Substitutions in an antibody Fv against a Bacteroidota TUDOR domain protein

The target is the hypervirulence associated protein TUDOR domain-containing protein from Bacteroidota: MIRQGSKVRWQWASGTASGKVIESWDHTVSKTIKGSQITRRGEPGNKALLIRQEDGDEVLKLESEVEKV

The starting Fv, numbered sequentially along each chain: VH: EVQLLESGGGVVQPGGSLRLSCAASGFTISKYAMNWVRQAPGRGLEWVSAISVYRGSTYYADSVKGRFTISRDNSKNTLYLQMNSLRAEDTAVYYCAKDLYVGGVLIIGVAIDYWGQGTLVTVSS VL: DIVMTQSPLSLPVTPGEPASISCRSSQSFPKSGDVPILDWYLQKPGQSPQLLIYLVSNRFSGVPDRFSGSGSGTDFTLKISRVEAEDVGVYYCMQDYRYPFTFGQGTRLEIK

All structures and binding effects here are computed predictions, not experimental findings.

The first variant, heavy G104N in CDR-H3, was favored by the calculation. The glycine had only grazed target E65, and the asparagine grazed target R40 and E65, too little to explain the gain. This became the baseline.

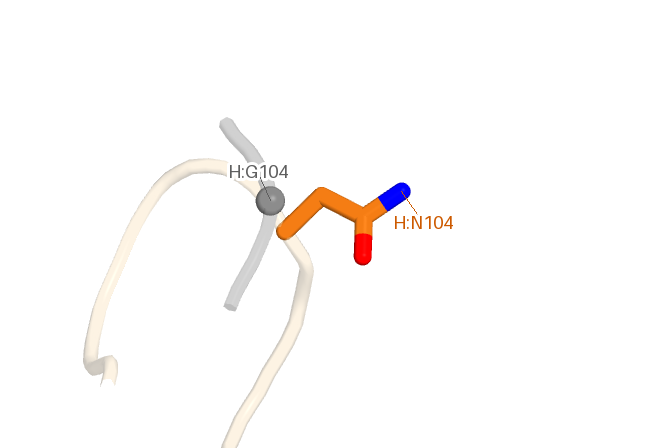
Heavy G104N, with no target residue near enough to draw; close-ups show old side chains gray, new ones orange and target residues blue. Throughout, dashed lines are the polar contacts of just the one model drawn; the text counts only contacts that most of the models share.

Light L55T with light D96W came out far behind in the prediction and was dropped. L55 in CDR-L2 had packed against target Q37, while D96 in CDR-L3 made a salt bridge with target R41 and backbone hydrogen bonds with target T28 and R41. No reliable pose emerged. Replacing the arginine's acidic partner with a bulky ring is a plausible cause, though it was not tested alone.

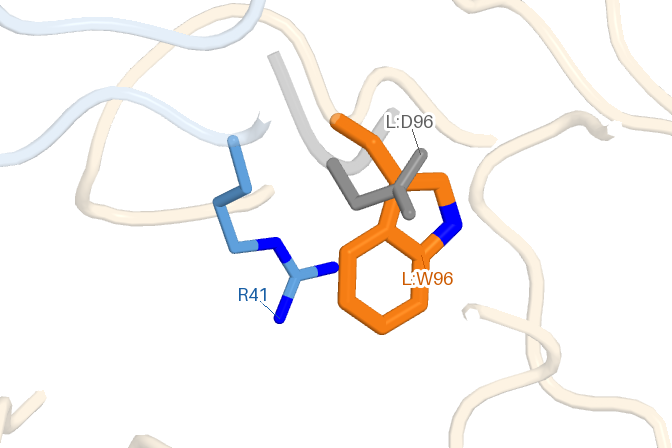
Light D96W beside target R41.

Heavy V105I with heavy V110K, both in CDR-H3, gave a better predicted binder. Position 105 traded a backbone hydrogen bond to target R40 for packing against it, and position 110 lost its packing on target T39. Heavy Y101 gained packing on target T28 and T39, and heavy N104 formed a backbone hydrogen bond with target R41, while heavy I107 left target T39 and light N58 lost its bond to target Q37. The loop seems to have resettled, though neither substitution can be credited alone. Both joined the baseline.

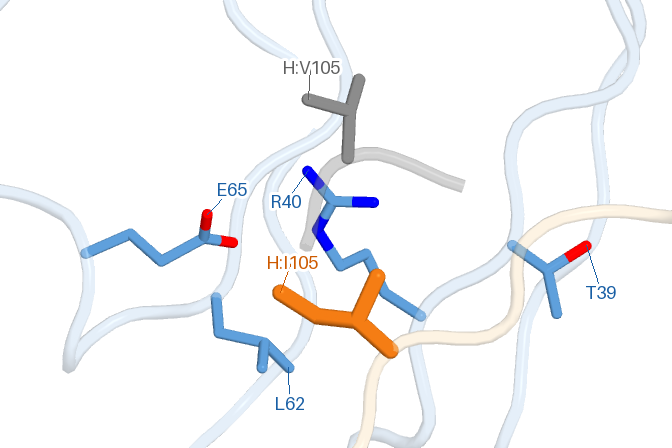
Heavy V105I with target T39, R40, L62 and E65, the old binder overlaid on the new pose.

The calculation strongly disfavored heavy S57M with heavy Y59R in CDR-H2, so the baseline stood. Position 57 touched the target only lightly either way. Y59 had hydrogen bonded to target E43 and packed against target E43 and P44. Arginine made a salt bridge with that glutamate, but the packing vanished, as did heavy S52's hydrogen bond to it. An exposed charge pair may be poor compensation for those contacts.

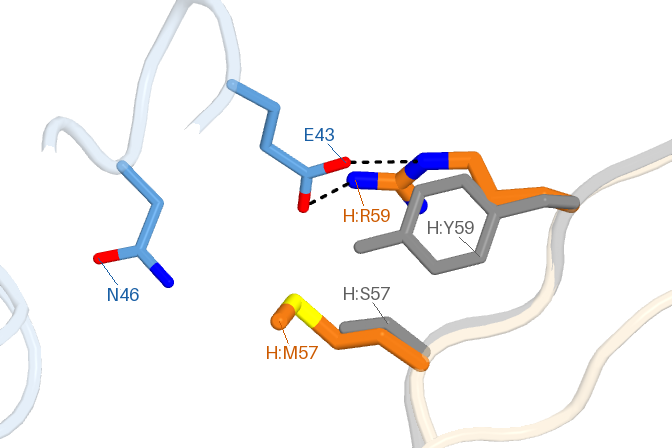
Heavy Y59R and S57M with target E43 and N46, the old binder overlaid on the new pose.

Heavy I105V with light D34V was predicted to be very harmful and was discarded. The restored heavy valine still packed on target R40. In CDR-L1, V34 kept the packing on target K31 but lost the aspartate's salt bridge. That suggests the charge mattered, although the shorter side chain at heavy 105 may have contributed.

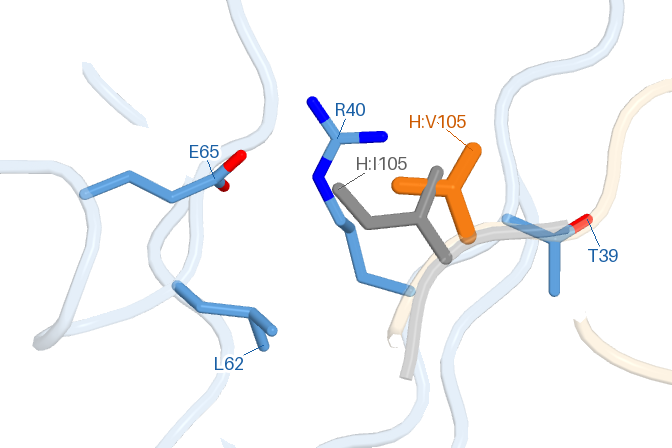
Heavy I105V with target T39, R40, L62 and E65.

Heavy G103L with light I37V came out ahead in the prediction and became the baseline. Position 103 in CDR-H3 just brushed target L62 before and after, and position 37 in CDR-L1 kept packing on target T28. These contacts do not explain the gain or show which substitution supplied it.

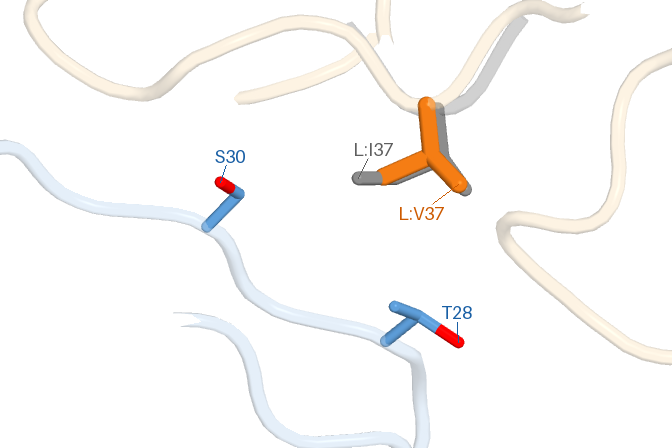
Light I37V with target T28 and S30.

Heavy R55P with light P30V made a much poorer predicted binder and was not kept. Light 30 in CDR-L1 had no stable target contact either way. The new CDR-H2 proline packed on target G45, where the arginine had made no lasting contact. However, heavy Y59 lost its packing on target E43, heavy L106 its backbone bond with target T39, and heavy I108 its packing on target Q37. Adding one proline and removing another may have reshaped the loops.

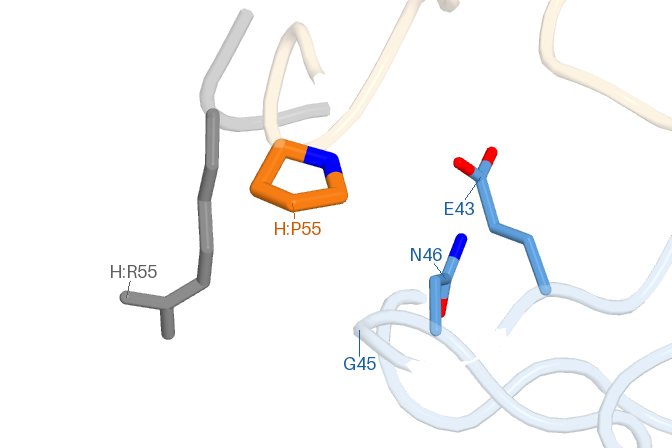
Heavy R55P with target E43, G45 and N46.

Light D34E was predicted to be harmless, scoring about level with the baseline, which kept its aspartate. Glutamate preserved both the packing and the salt bridge with target K31, although heavy Y59 stopped packing on target E43. The flexible lysine can apparently reach an acid of either length.

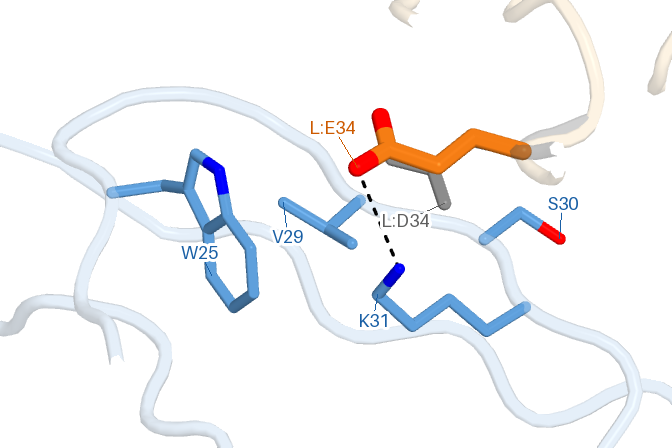
Light D34E with target W25, V29, S30 and K31.

Light L55A was heavily disfavored by the calculation, and leucine stayed. By now it packed on target T39, a contact alanine did not hold. The pose shifted, giving heavy Y54, heavy Y59 and light R98 new contacts with target E63, G45 and H27, respectively. Meanwhile heavy Y101 came off target T28 and T39, and heavy N104 lost its backbone pairing with target R41. The leucine's bulk probably helps seat the target against CDR-H3.

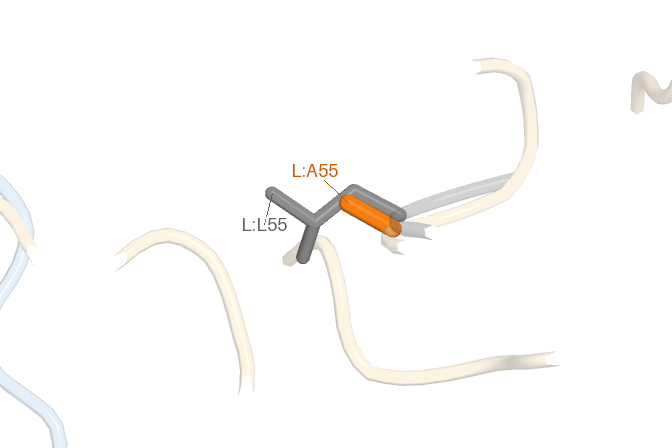
Light L55A, the old binder overlaid on the new pose, with no target residue near enough to draw.

Heavy N104W fell far behind in the prediction and was rejected. In this baseline the asparagine packed on target R41, hydrogen bonded to its backbone and also bonded to target E43. With tryptophan the complex could not be modelled confidently. The large ring probably neither fits there nor replaces the amide's hydrogen bonds.

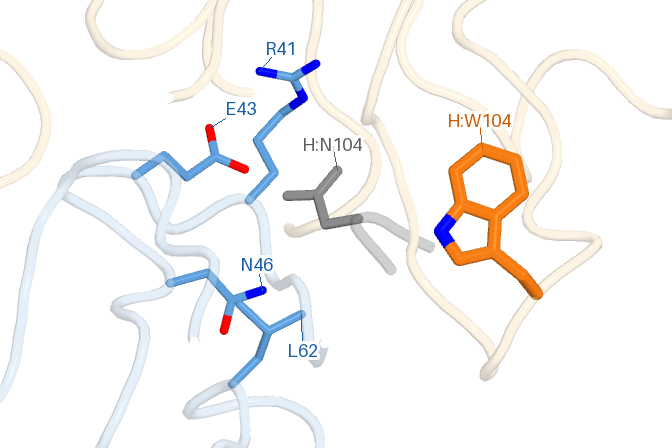
Heavy N104W overlaid on the earlier pose, with target R41, E43, N46 and L62.

Light Y99I in CDR-L3 was also a far poorer predicted binder and was set aside. The tyrosine had only skimmed target R41 and E43, yet isoleucine left no dependable pose. Such light contacts do not account for that; the ring may support the neighboring loops.

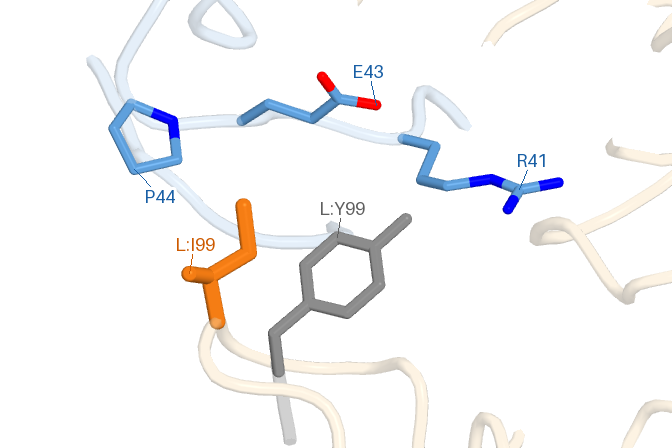
Light Y99I with target R41, E43 and P44.

Heavy Y54I with light Y99T was predicted to be very harmful, leaving the baseline unchanged. Y54 in CDR-H2 had packed on target N46 and S64 and hydrogen bonded to the latter, while Y99 again had only marginal contacts. The pose became uncertain, as it had when Y99 alone was replaced, so Y54I need not be the cause.

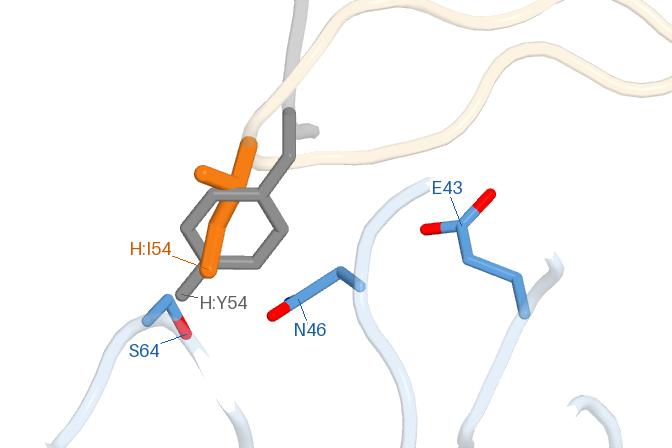
Heavy Y54I overlaid on the earlier pose, with target E43, N46 and S64.

Paired instead with light K31G, heavy Y54I came out far behind in the prediction and was not adopted. Isoleucine still packed on target N46 but lost target S64, plausibly for lack of reach and a hydroxyl. Heavy Y59 and I108 lost packing on target E43 and Q37, respectively, and light Y97 lost a backbone bond to target T28. Light 31 held no steady contact either way, but glycine could have loosened CDR-L1.

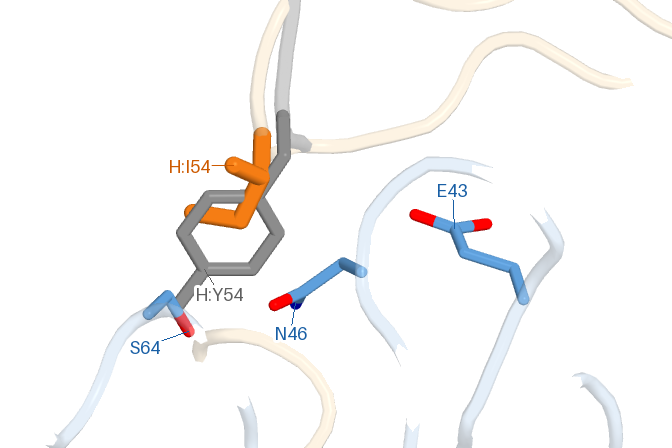
Heavy Y54I with target E43, N46 and S64.

The calculation sharply disfavored heavy Y101P in CDR-H3, and tyrosine was retained. Its ring had packed against target T28, T39 and R41, and proline held none of them. Heavy N104 also lost its packing and backbone bonds with target R41, suggesting that proline both removed a broad contact surface and distorted the loop.

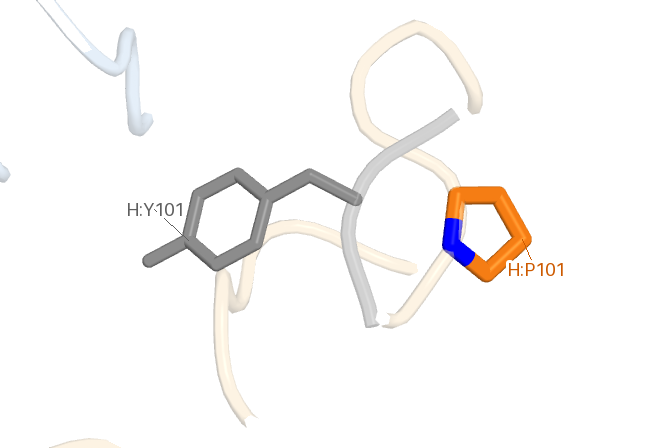
Heavy Y101P, the old binder overlaid on the new pose, with no target residue near enough to draw.

Heavy L103R with light Y97H gave a much poorer predicted binder and went no further. Position 103 still only brushed target L62. In CDR-L3, histidine kept the tyrosine's contacts with target H27 and T28 and added a bond to that threonine's backbone, while heavy I108 lost target Q37. The contacts explain little, though an arginine near target R40 and R41 might be repelled.

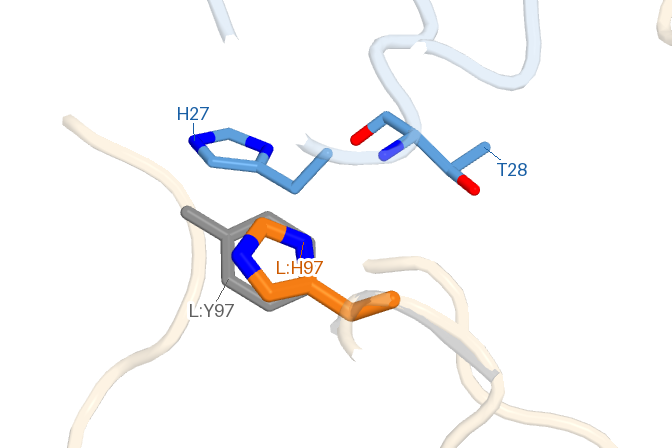
Light Y97H with target H27 and T28.

Light V35S with light V37H was strongly disfavored by the calculation and was left out. V35 had paired backbones with target S30 and packed on target S30 and Q37, while V37 packed on target T28. No trustworthy pose was found. Polar side chains may suit this close packing poorly, but the two effects cannot be separated.

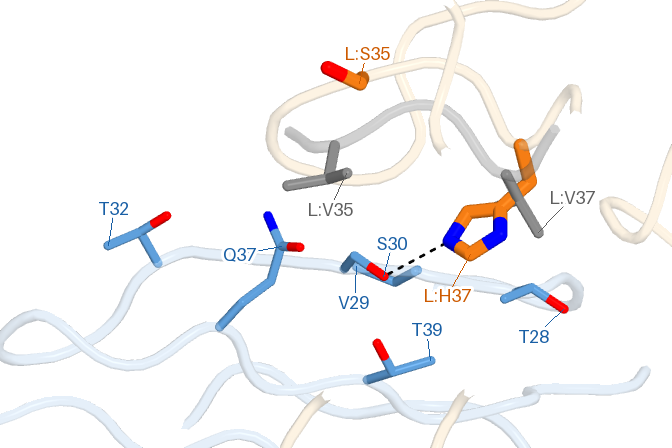
Light V37H and V35S with target T28, V29, S30, T32, Q37 and T39.

The best design overall carried heavy G103L, G104N, V105I and V110K with light I37V. It was a far better predicted binder than the start, with a confidently modelled interface.

Its sequence: VH: EVQLLESGGGVVQPGGSLRLSCAASGFTISKYAMNWVRQAPGRGLEWVSAISVYRGSTYYADSVKGRFTISRDNSKNTLYLQMNSLRAEDTAVYYCAKDLYVLNILIIGKAIDYWGQGTLVTVSS VL: DIVMTQSPLSLPVTPGEPASISCRSSQSFPKSGDVPVLDWYLQKPGQSPQLLIYLVSNRFSGVPDRFSGSGSGTDFTLKISRVEAEDVGVYYCMQDYRYPFTFGQGTRLEIK

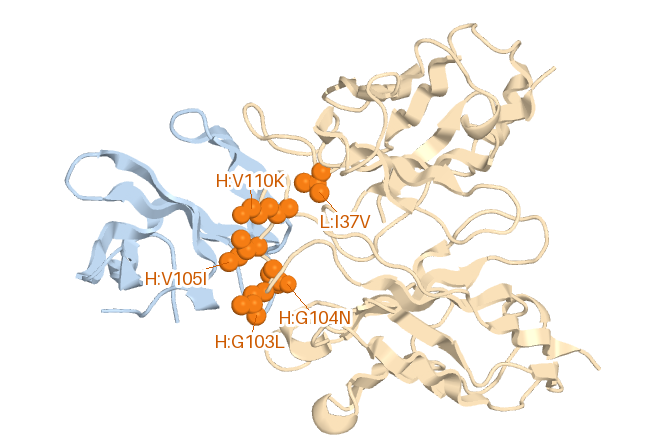
The final complex, target pale blue and binder pale orange, with side chains changed from the start as orange spheres.

The predictions favored surrounding target R41 with acids at heavy 99 and light 96, aromatics at heavy 101 and light 101, and a compact asparagine at heavy 104. Target K31 was served by either acid at light 34, and target D26 by light R98. Heavy S52 and Y59 hydrogen bonded to target E43, and heavy Y54 reached target N46 and S64.

Along the target's strands, the models favored aliphatic packing from heavy I105, L106 and I108 and light V35, V37 and L55, with backbone pairing from heavy L106 and light V35 and Y97. The clearest things to avoid, each tested alone, were shrinking light L55, tryptophan at heavy 104, proline at heavy 101 and replacing light Y99 with isoleucine. An added salt bridge or hydrogen bond did not by itself signal a better predicted binder.